# Editing a minibinder against a YCII-related protein

The target is a YCII-related domain-containing protein from Actinomycetota, possibly a single domain of it: MSTFVFRLEAPRPNFALDMTDEERQVMARHAAYWQPFIDSGQMVVFGPVLEQTGSWGLGVIEAEDEDELRQFAAADPVVTTGTGNIEIGKMLAGFVRPA

The starting design is a 68-residue minibinder: SPDDVEKVSLELYFPERDKTFSVEAYFVGNVATLYFDAKDLDEEDRAFLALRNQAIARALLARWRRRR

In silico complex, binder last:
Amino acid sequence: MSTFVFRLEAPRPNFALDMTDEERQVMARHAAYWQPFIDSGQMVVFGPVLEQTGSWGLGVIEAEDEDELRQFAAADPVVTTGTGNIEIGKMLAGFVRPA
Amino acid sequence: SPDDVEKVSLELYFPERDKTFSVEAYFVGNVATLYFDAKDLDEEDRAFLALRNQAIARALLARWRRRR
Repeated sequence: MSTFVFRLEAPRPNFALDMTDEERQVMARHAAYWQPFIDSGQMVVFGPVLEQTGSWGLGVIEAEDEDELRQFAAADPVVTTGTGNIEIGKMLAGFVRPA
Repeated sequence: SPDDVEKVSLELYFPERDKTFSVEAYFVGNVATLYFDAKDLDEEDRAFLALRNQAIARALLARWRRRR
């Protein structure tokens, strides 16, 4: 079991504030796509982050198999529609608050 | 896998702010995603809603599921 961090890159800096209706629908499907991980507790943190330079999506996921996680993420509607891109990193060290 | 997305536009009143907010909610599967009209929001409104986003989404999702 390892912890992974995904970063969902938005198509433009103000995306969180200026999504079109079609983009909002994609983001709703994106959220639903990860719901099984949220329900199982594998998704430690899931949500949008707003920075001064723009917004992005954060996911912190506990998973056994890195390659399976990457394949799953590649099938996310946000990626397959071309709306955004997901980069995944393996967390090398850190502390996660107790359950 | 593409699912049907249902969009609902509604207004929510919060006594704590004595204010009504326009929201567009997008429902798919077991998820509600909420977008509040930014032109109506000052900084205190955004902070108020951010703290309550999950609770509002859960309540709206429960109402939406009862209609199904």

The site is mostly helical. Along it, the target presents Leu17 and Met19, then the charged and polar Asp21, Arg24 and Gln25, then the small Ala28, Ala31 and Ala32, bordered by Arg29 and Gln35. The binder meets this surface mainly with side chains from three strands.

All structures and binding effects described here are computed, and none has been measured. Each round edits the running best, and its edits carry forward only if the predicted effect is positive.

## Round 1: N30Y

N30Y puts an aromatic ring on a binder loop, where Asn30 only grazes target Gln35. The predicted effect is strongly negative. The variant cannot be placed reliably on the target, which suggests that this loop accommodates a bulky ring poorly.

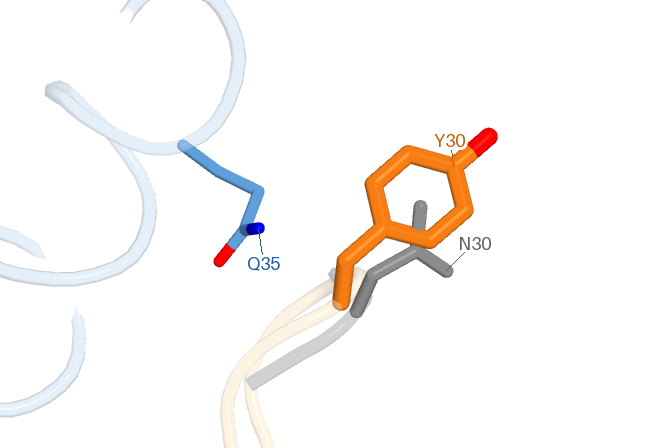
N30Y overlaid on the earlier pose near target Gln35, with the old side chain gray, the new one orange and the target blue. Only one of the repeated predictions is pictured each time, with dashes for its possible hydrogen bonds; a bond that most other predictions lack is treated as absent in the text.

## Round 2: Y26M and V28T

Both edits lie in the binder's second strand. Tyr26 hydrogen-bonds to target Asp21 and rests against Arg24 and Gln25, while Val28 covers target Ala28 and Ala32. Together they have a strongly negative predicted effect, and no dependable binding mode emerges. Methionine lacks tyrosine's hydroxyl, and threonine brings polarity to a nonpolar patch, so either could be responsible.

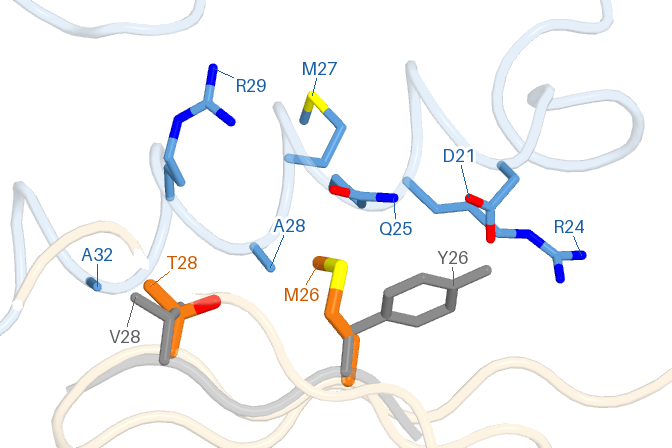
Y26M and V28T overlaid on the earlier pose, with target residues including Asp21, Arg24, Ala28 and Ala32.

## Round 3: Y35F

Y35F removes the hydroxyl from binder Tyr35, a third-strand residue lying against target Met19 and Arg24. The predicted effect is positive, and the variant becomes the running best. Phe35 keeps both contacts. The ring probably does the useful work against methionine and the arginine's hydrocarbon stem, where a hydroxyl may be costly to take out of water.

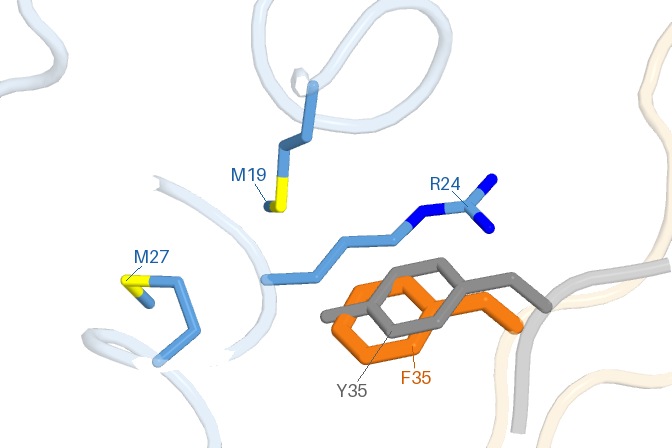
Y35F beside target Met19, Arg24 and Met27.

## Round 4: N30D

N30D adds a negative charge at binder Asn30, which has no lasting target contact in the running best. The predicted effect is neutral. Asp30 also stays clear of the target, and its similarity in size to asparagine may be why it is tolerated.

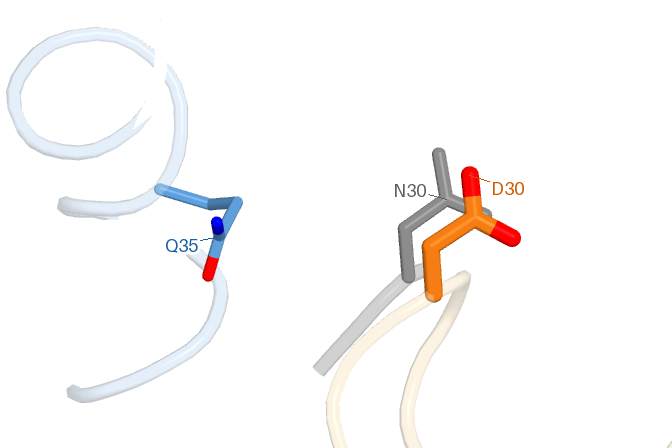
N30D near target Gln35.

## Round 5: Y26H and N30R

Y26H shrinks the binder ring that hydrogen-bonds to target Asp21 and touches Arg24, Gln25 and Ala28. N30R lengthens the binder's unengaged Asn30. The pair is strongly negative in the prediction, leaving the binder's placement uncertain. Histidine may fall short of Asp21, and arginine may be too large for the loop, but their effects cannot be separated.

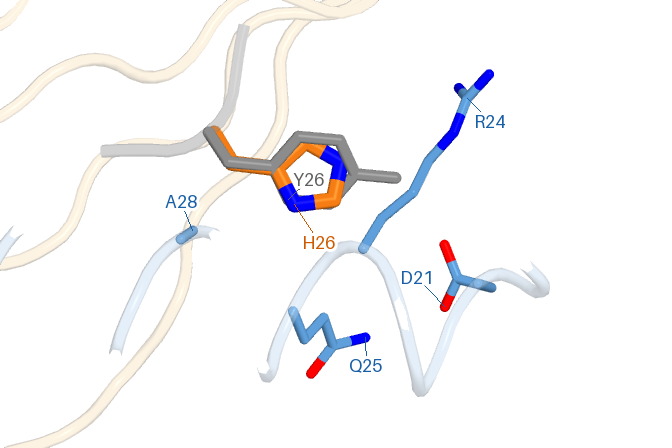
Y26H among target Asp21, Arg24, Gln25 and Ala28.

## Round 6: V28M and V31L

These edits enlarge two binder valines. Val28 contacts target Ala28, Arg29 and Ala32, and Val31, on the third strand, contacts target Ala31, Ala32 and Gln35. A strongly negative predicted effect follows. Met28 loses target Ala28, Leu31 loses target Ala32, and binder Val5 parts from target Gln25. The alanine patch probably demands a close approach that these longer side chains obstruct.

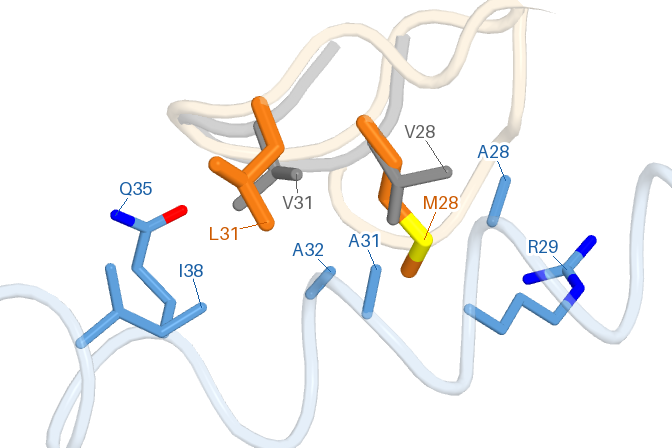
V28M and V31L facing target Ala28, Arg29, Ala31, Ala32 and Gln35.

## Round 7: F35E

F35E substitutes an acid for the binder ring that rests on target Met19 and Arg24. The predicted effect is strongly negative, with no convincing arrangement of the complex. Although glutamate could in principle pair with arginine, this spot appears to need nonpolar surface more.

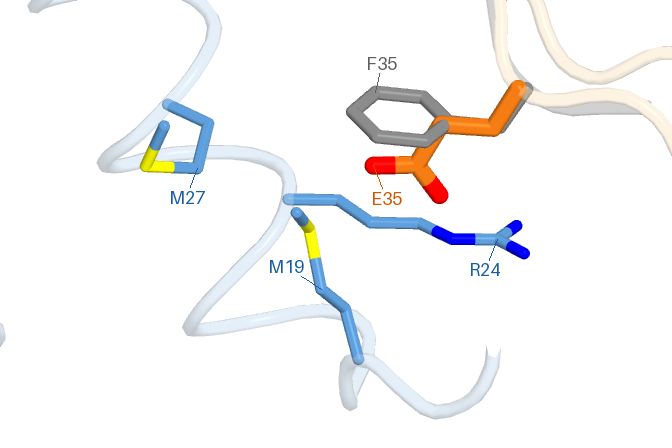
F35E overlaid on the earlier pose beside target Met19, Arg24 and Met27.

## Round 8: K7S and R46G

Binder Lys7, on the first strand, forms a salt bridge with target Asp21, while Arg46, in the binder's helix, brushes target Leu17. Shortening them to serine and glycine has a strongly negative predicted effect. Neither new residue holds a target contact. The lost salt bridge is a plausible cause, though glycine may also destabilize the helix.

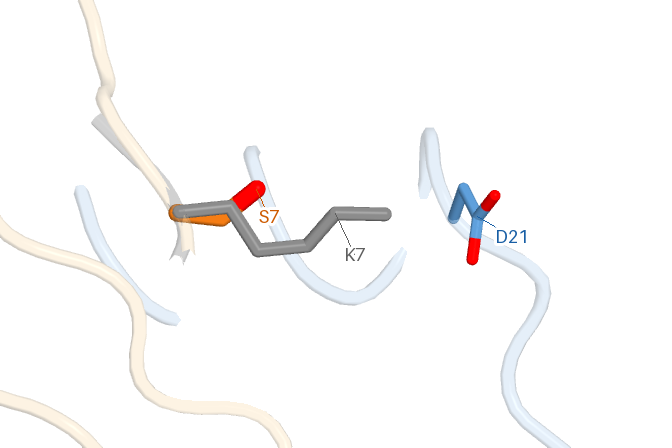
K7S near target Asp21.

## Round 9: E24D and A38Y

E24D shortens a second-strand binder acid that pairs with target Arg24 but also sits near the like-charged target Asp21. A38Y enlarges a binder loop residue that scarcely reaches target Leu17. The predicted effect is positive, so both edits join the running best. Asp24 keeps the salt bridge without crowding Asp21, and Tyr38 settles against Leu17. Reduced repulsion, added nonpolar contact or both may explain the gain.

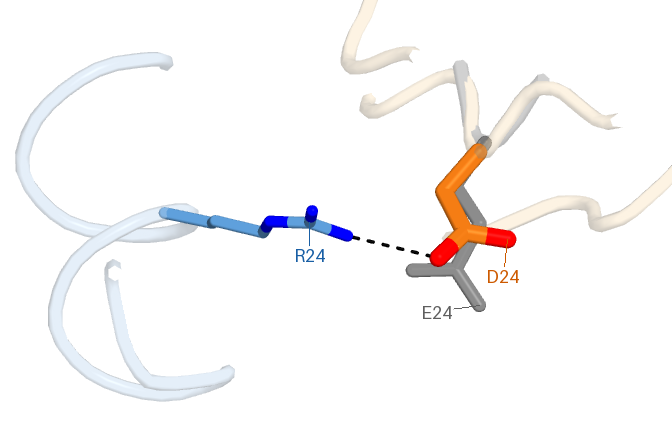
E24D beside target Arg24.

## Round 10: L10Y

L10Y changes binder Leu10, a first-strand residue with no persistent target contact. The prediction is essentially unchanged. Tyr10 does not engage the target either, and a contact between binder Asp3 and target Arg29 disappears at no evident cost.

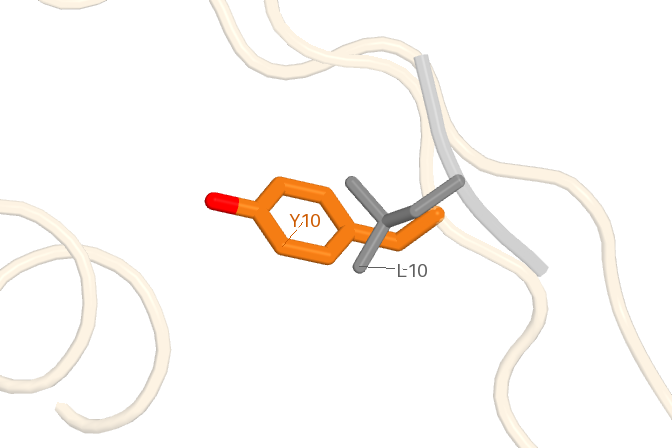
L10Y, with no target residue close enough to draw.

## Round 11: V5W and F35Y

V5W enlarges binder Val5, a loop residue touching target Gln25 and Arg29. F35Y restores the hydroxyl beside target Met19 and Arg24. Their predicted effect is strongly negative, and the binder has no reliable position. Tyr35 is less favorable in round 3 but still allows an interface, so tryptophan's bulk probably adds to the damage.

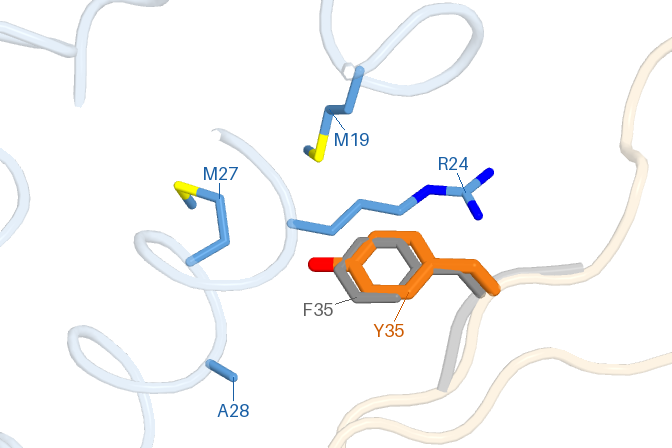
F35Y with target Met19, Arg24, Met27 and Ala28.

## Round 12: V5Q and F35L

The same binder positions change again: V5Q puts a polar group beside target Gln25 and Arg29, and F35L removes the ring from target Met19 and Arg24. The result is a strongly negative predicted effect, with the geometry unresolved. Glutamine may fit worse than compact valine, or leucine may cover less surface than phenylalanine.

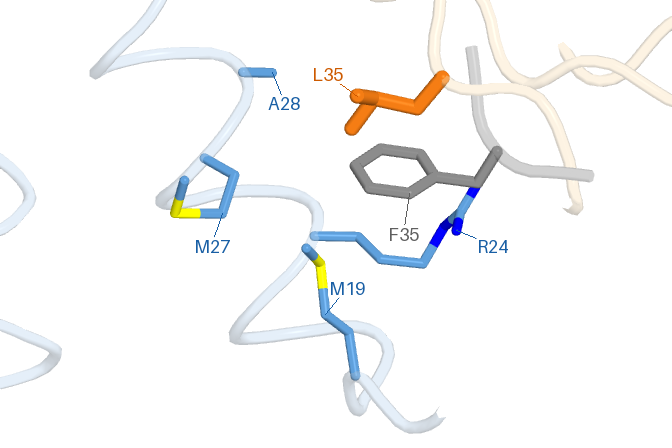
F35L with target Met19, Arg24, Met27 and Ala28.

## Round 13: Y26H and V31N

Y26H replaces the binder tyrosine that hydrogen-bonds to target Asp21, and V31N places an amide where valine meets target Ala31, Ala32 and Gln35. The predicted effect is strongly negative. His26 still touches target Arg24, Gln25 and Ala28 but loses Asp21. Asn31 keeps its neighbors and gains a hydrogen bond to Gln35. That bond apparently cannot offset the lost one, the cost of polarity over the alanines, or both.

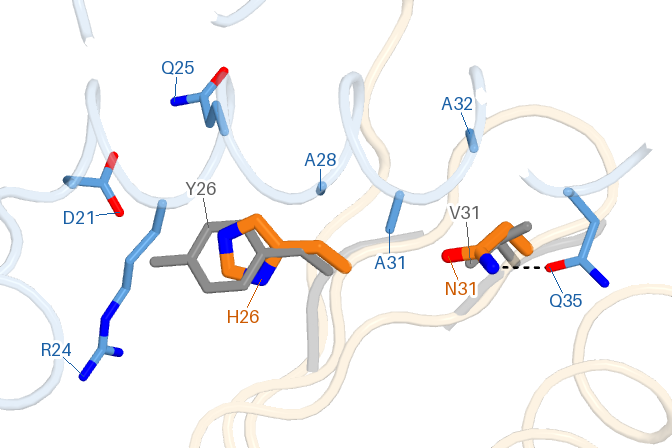
Y26H and V31N with target residues including Asp21, Ala31, Ala32 and Gln35.

## Round 14: D24M and T33M

Methionines replace binder Asp24, the salt-bridge partner of target Arg24, and third-strand Thr33, which rests on target Ala28. Here the predicted effect is negative. Met24 hardly meets Arg24, while Met33 reaches target Met27 as well as Ala28. Binder Lys7 gains packing against target Asp21, but binder Asp3 and Val31 lose target Arg29 and Gln35, respectively. The added packing probably fails to repay the missing salt bridge.

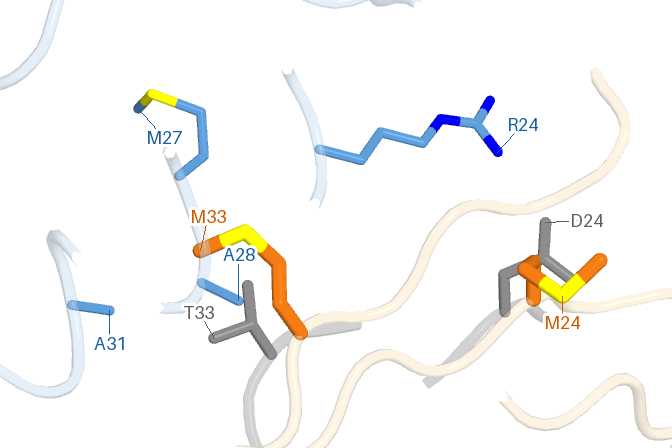
D24M and T33M beside target Arg24, Met27, Ala28 and Ala31.

## Round 15: E11S and L51A

These edits trim Glu11 in the binder's first strand and Leu51 in its helix, neither of which consistently touches the target. Their predicted effect is neutral. The smaller residues also remain outside the interface, and binder Asp3 again loses target Arg29 without apparent penalty.

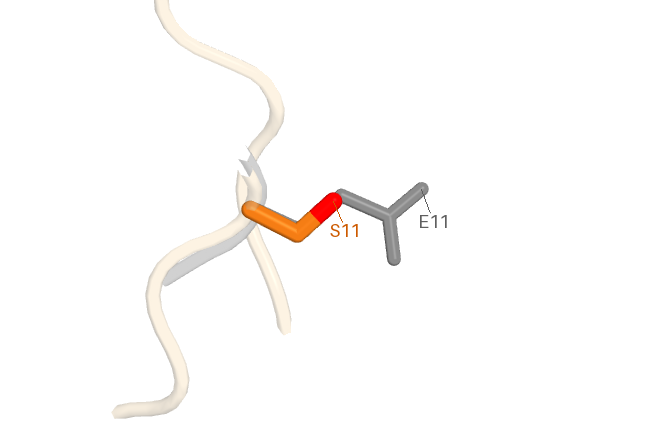
E11S, with no target residue within drawing range.

## Round 16: D3M and V31I

D3M removes a charge from the binder loop that touches target Arg29. V31I adds one carbon over target Ala31, Ala32 and Gln35. The prediction shows no clear change, so neither is kept. Met3 lies against Arg29 and forms a backbone hydrogen bond with it, while Ile31 preserves valine's contacts. Isoleucine may fit because, like valine, it branches next to the backbone.

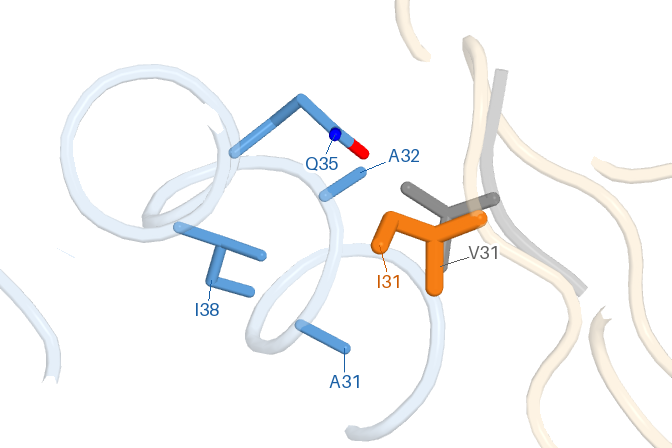
V31I facing target Ala31, Ala32, Gln35 and Ile38.

## Round 17: D24E and F36D

D24E lengthens the binder acid paired with target Arg24, and F36D puts a charge at a binder loop residue that only skims that arginine. The predicted effect is strongly negative, and no trustworthy complex results. Since Glu24 supports an interface in earlier designs, suspicion falls mainly on F36D, which may disturb the binder's own packing.

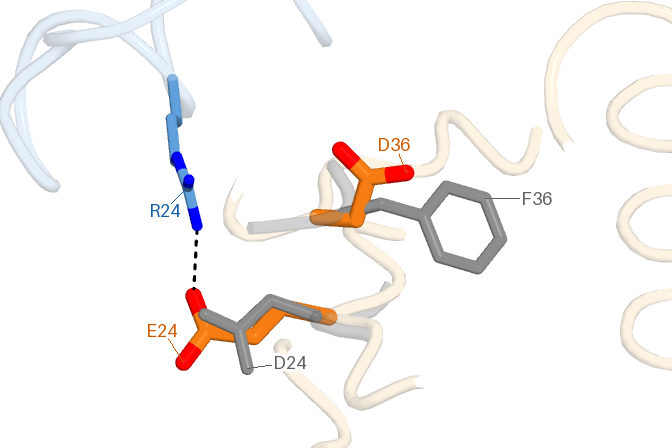
D24E and F36D near target Arg24.

## Round 18: L10Y and E11S

This round combines two edits at neighboring first-strand binder positions, neither in steady contact with the target. The predicted effect is positive, and both are carried forward. Tyr10 and Ser11 stay off the interface, while binder Asp3 loses target Arg29. Each edit also appears in a neutral round, and the contacts do not explain their joint benefit.

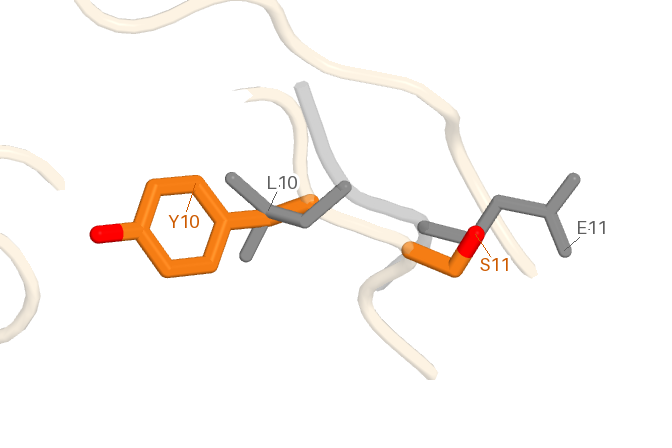
L10Y and E11S, with no target residue near enough to show.

## What the target wants from a binder

The overall best design carries L10Y, E11S, E24D, Y35F and A38Y: SPDDVEKVSYSLYFPERDKTFSVDAYFVGNVATLFFDYKDLDEEDRAFLALRNQAIARALLARWRRRR

Relative to the start, the predicted effect is strongly positive, and the interface is modelled with confidence.

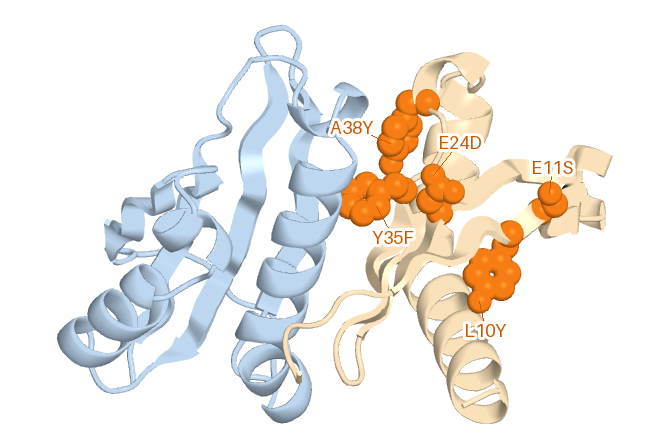
The final complex, with the target pale blue, the binder pale orange and side chains that differ from the start as orange spheres.

The predictions favor a binder that matches the target's charged pair. Binder Lys7 and Tyr26 give target Asp21 a salt bridge and a hydrogen bond, while the short acid Asp24 engages target Arg24 without approaching Asp21.

On either side, they favor nonpolar contact of suitable shape. Phenylalanine suits binder position 35, against target Met19 and Arg24, and the best design lays Tyr38 against target Leu17. Compact, branched side chains cover the rest: binder Val5 by target Gln25 and Arg29, and binder Val28, Thr33 and valine or isoleucine at 31 over the target's alanines.

The predictions disfavor a bulky ring at binder position 30 and an acid at 35. With less certainty, because the evidence comes from paired edits, they also disfavor giving up the polar links to target Asp21 and Arg24, placing an acid at binder position 36, and making the interface valines much larger or more polar.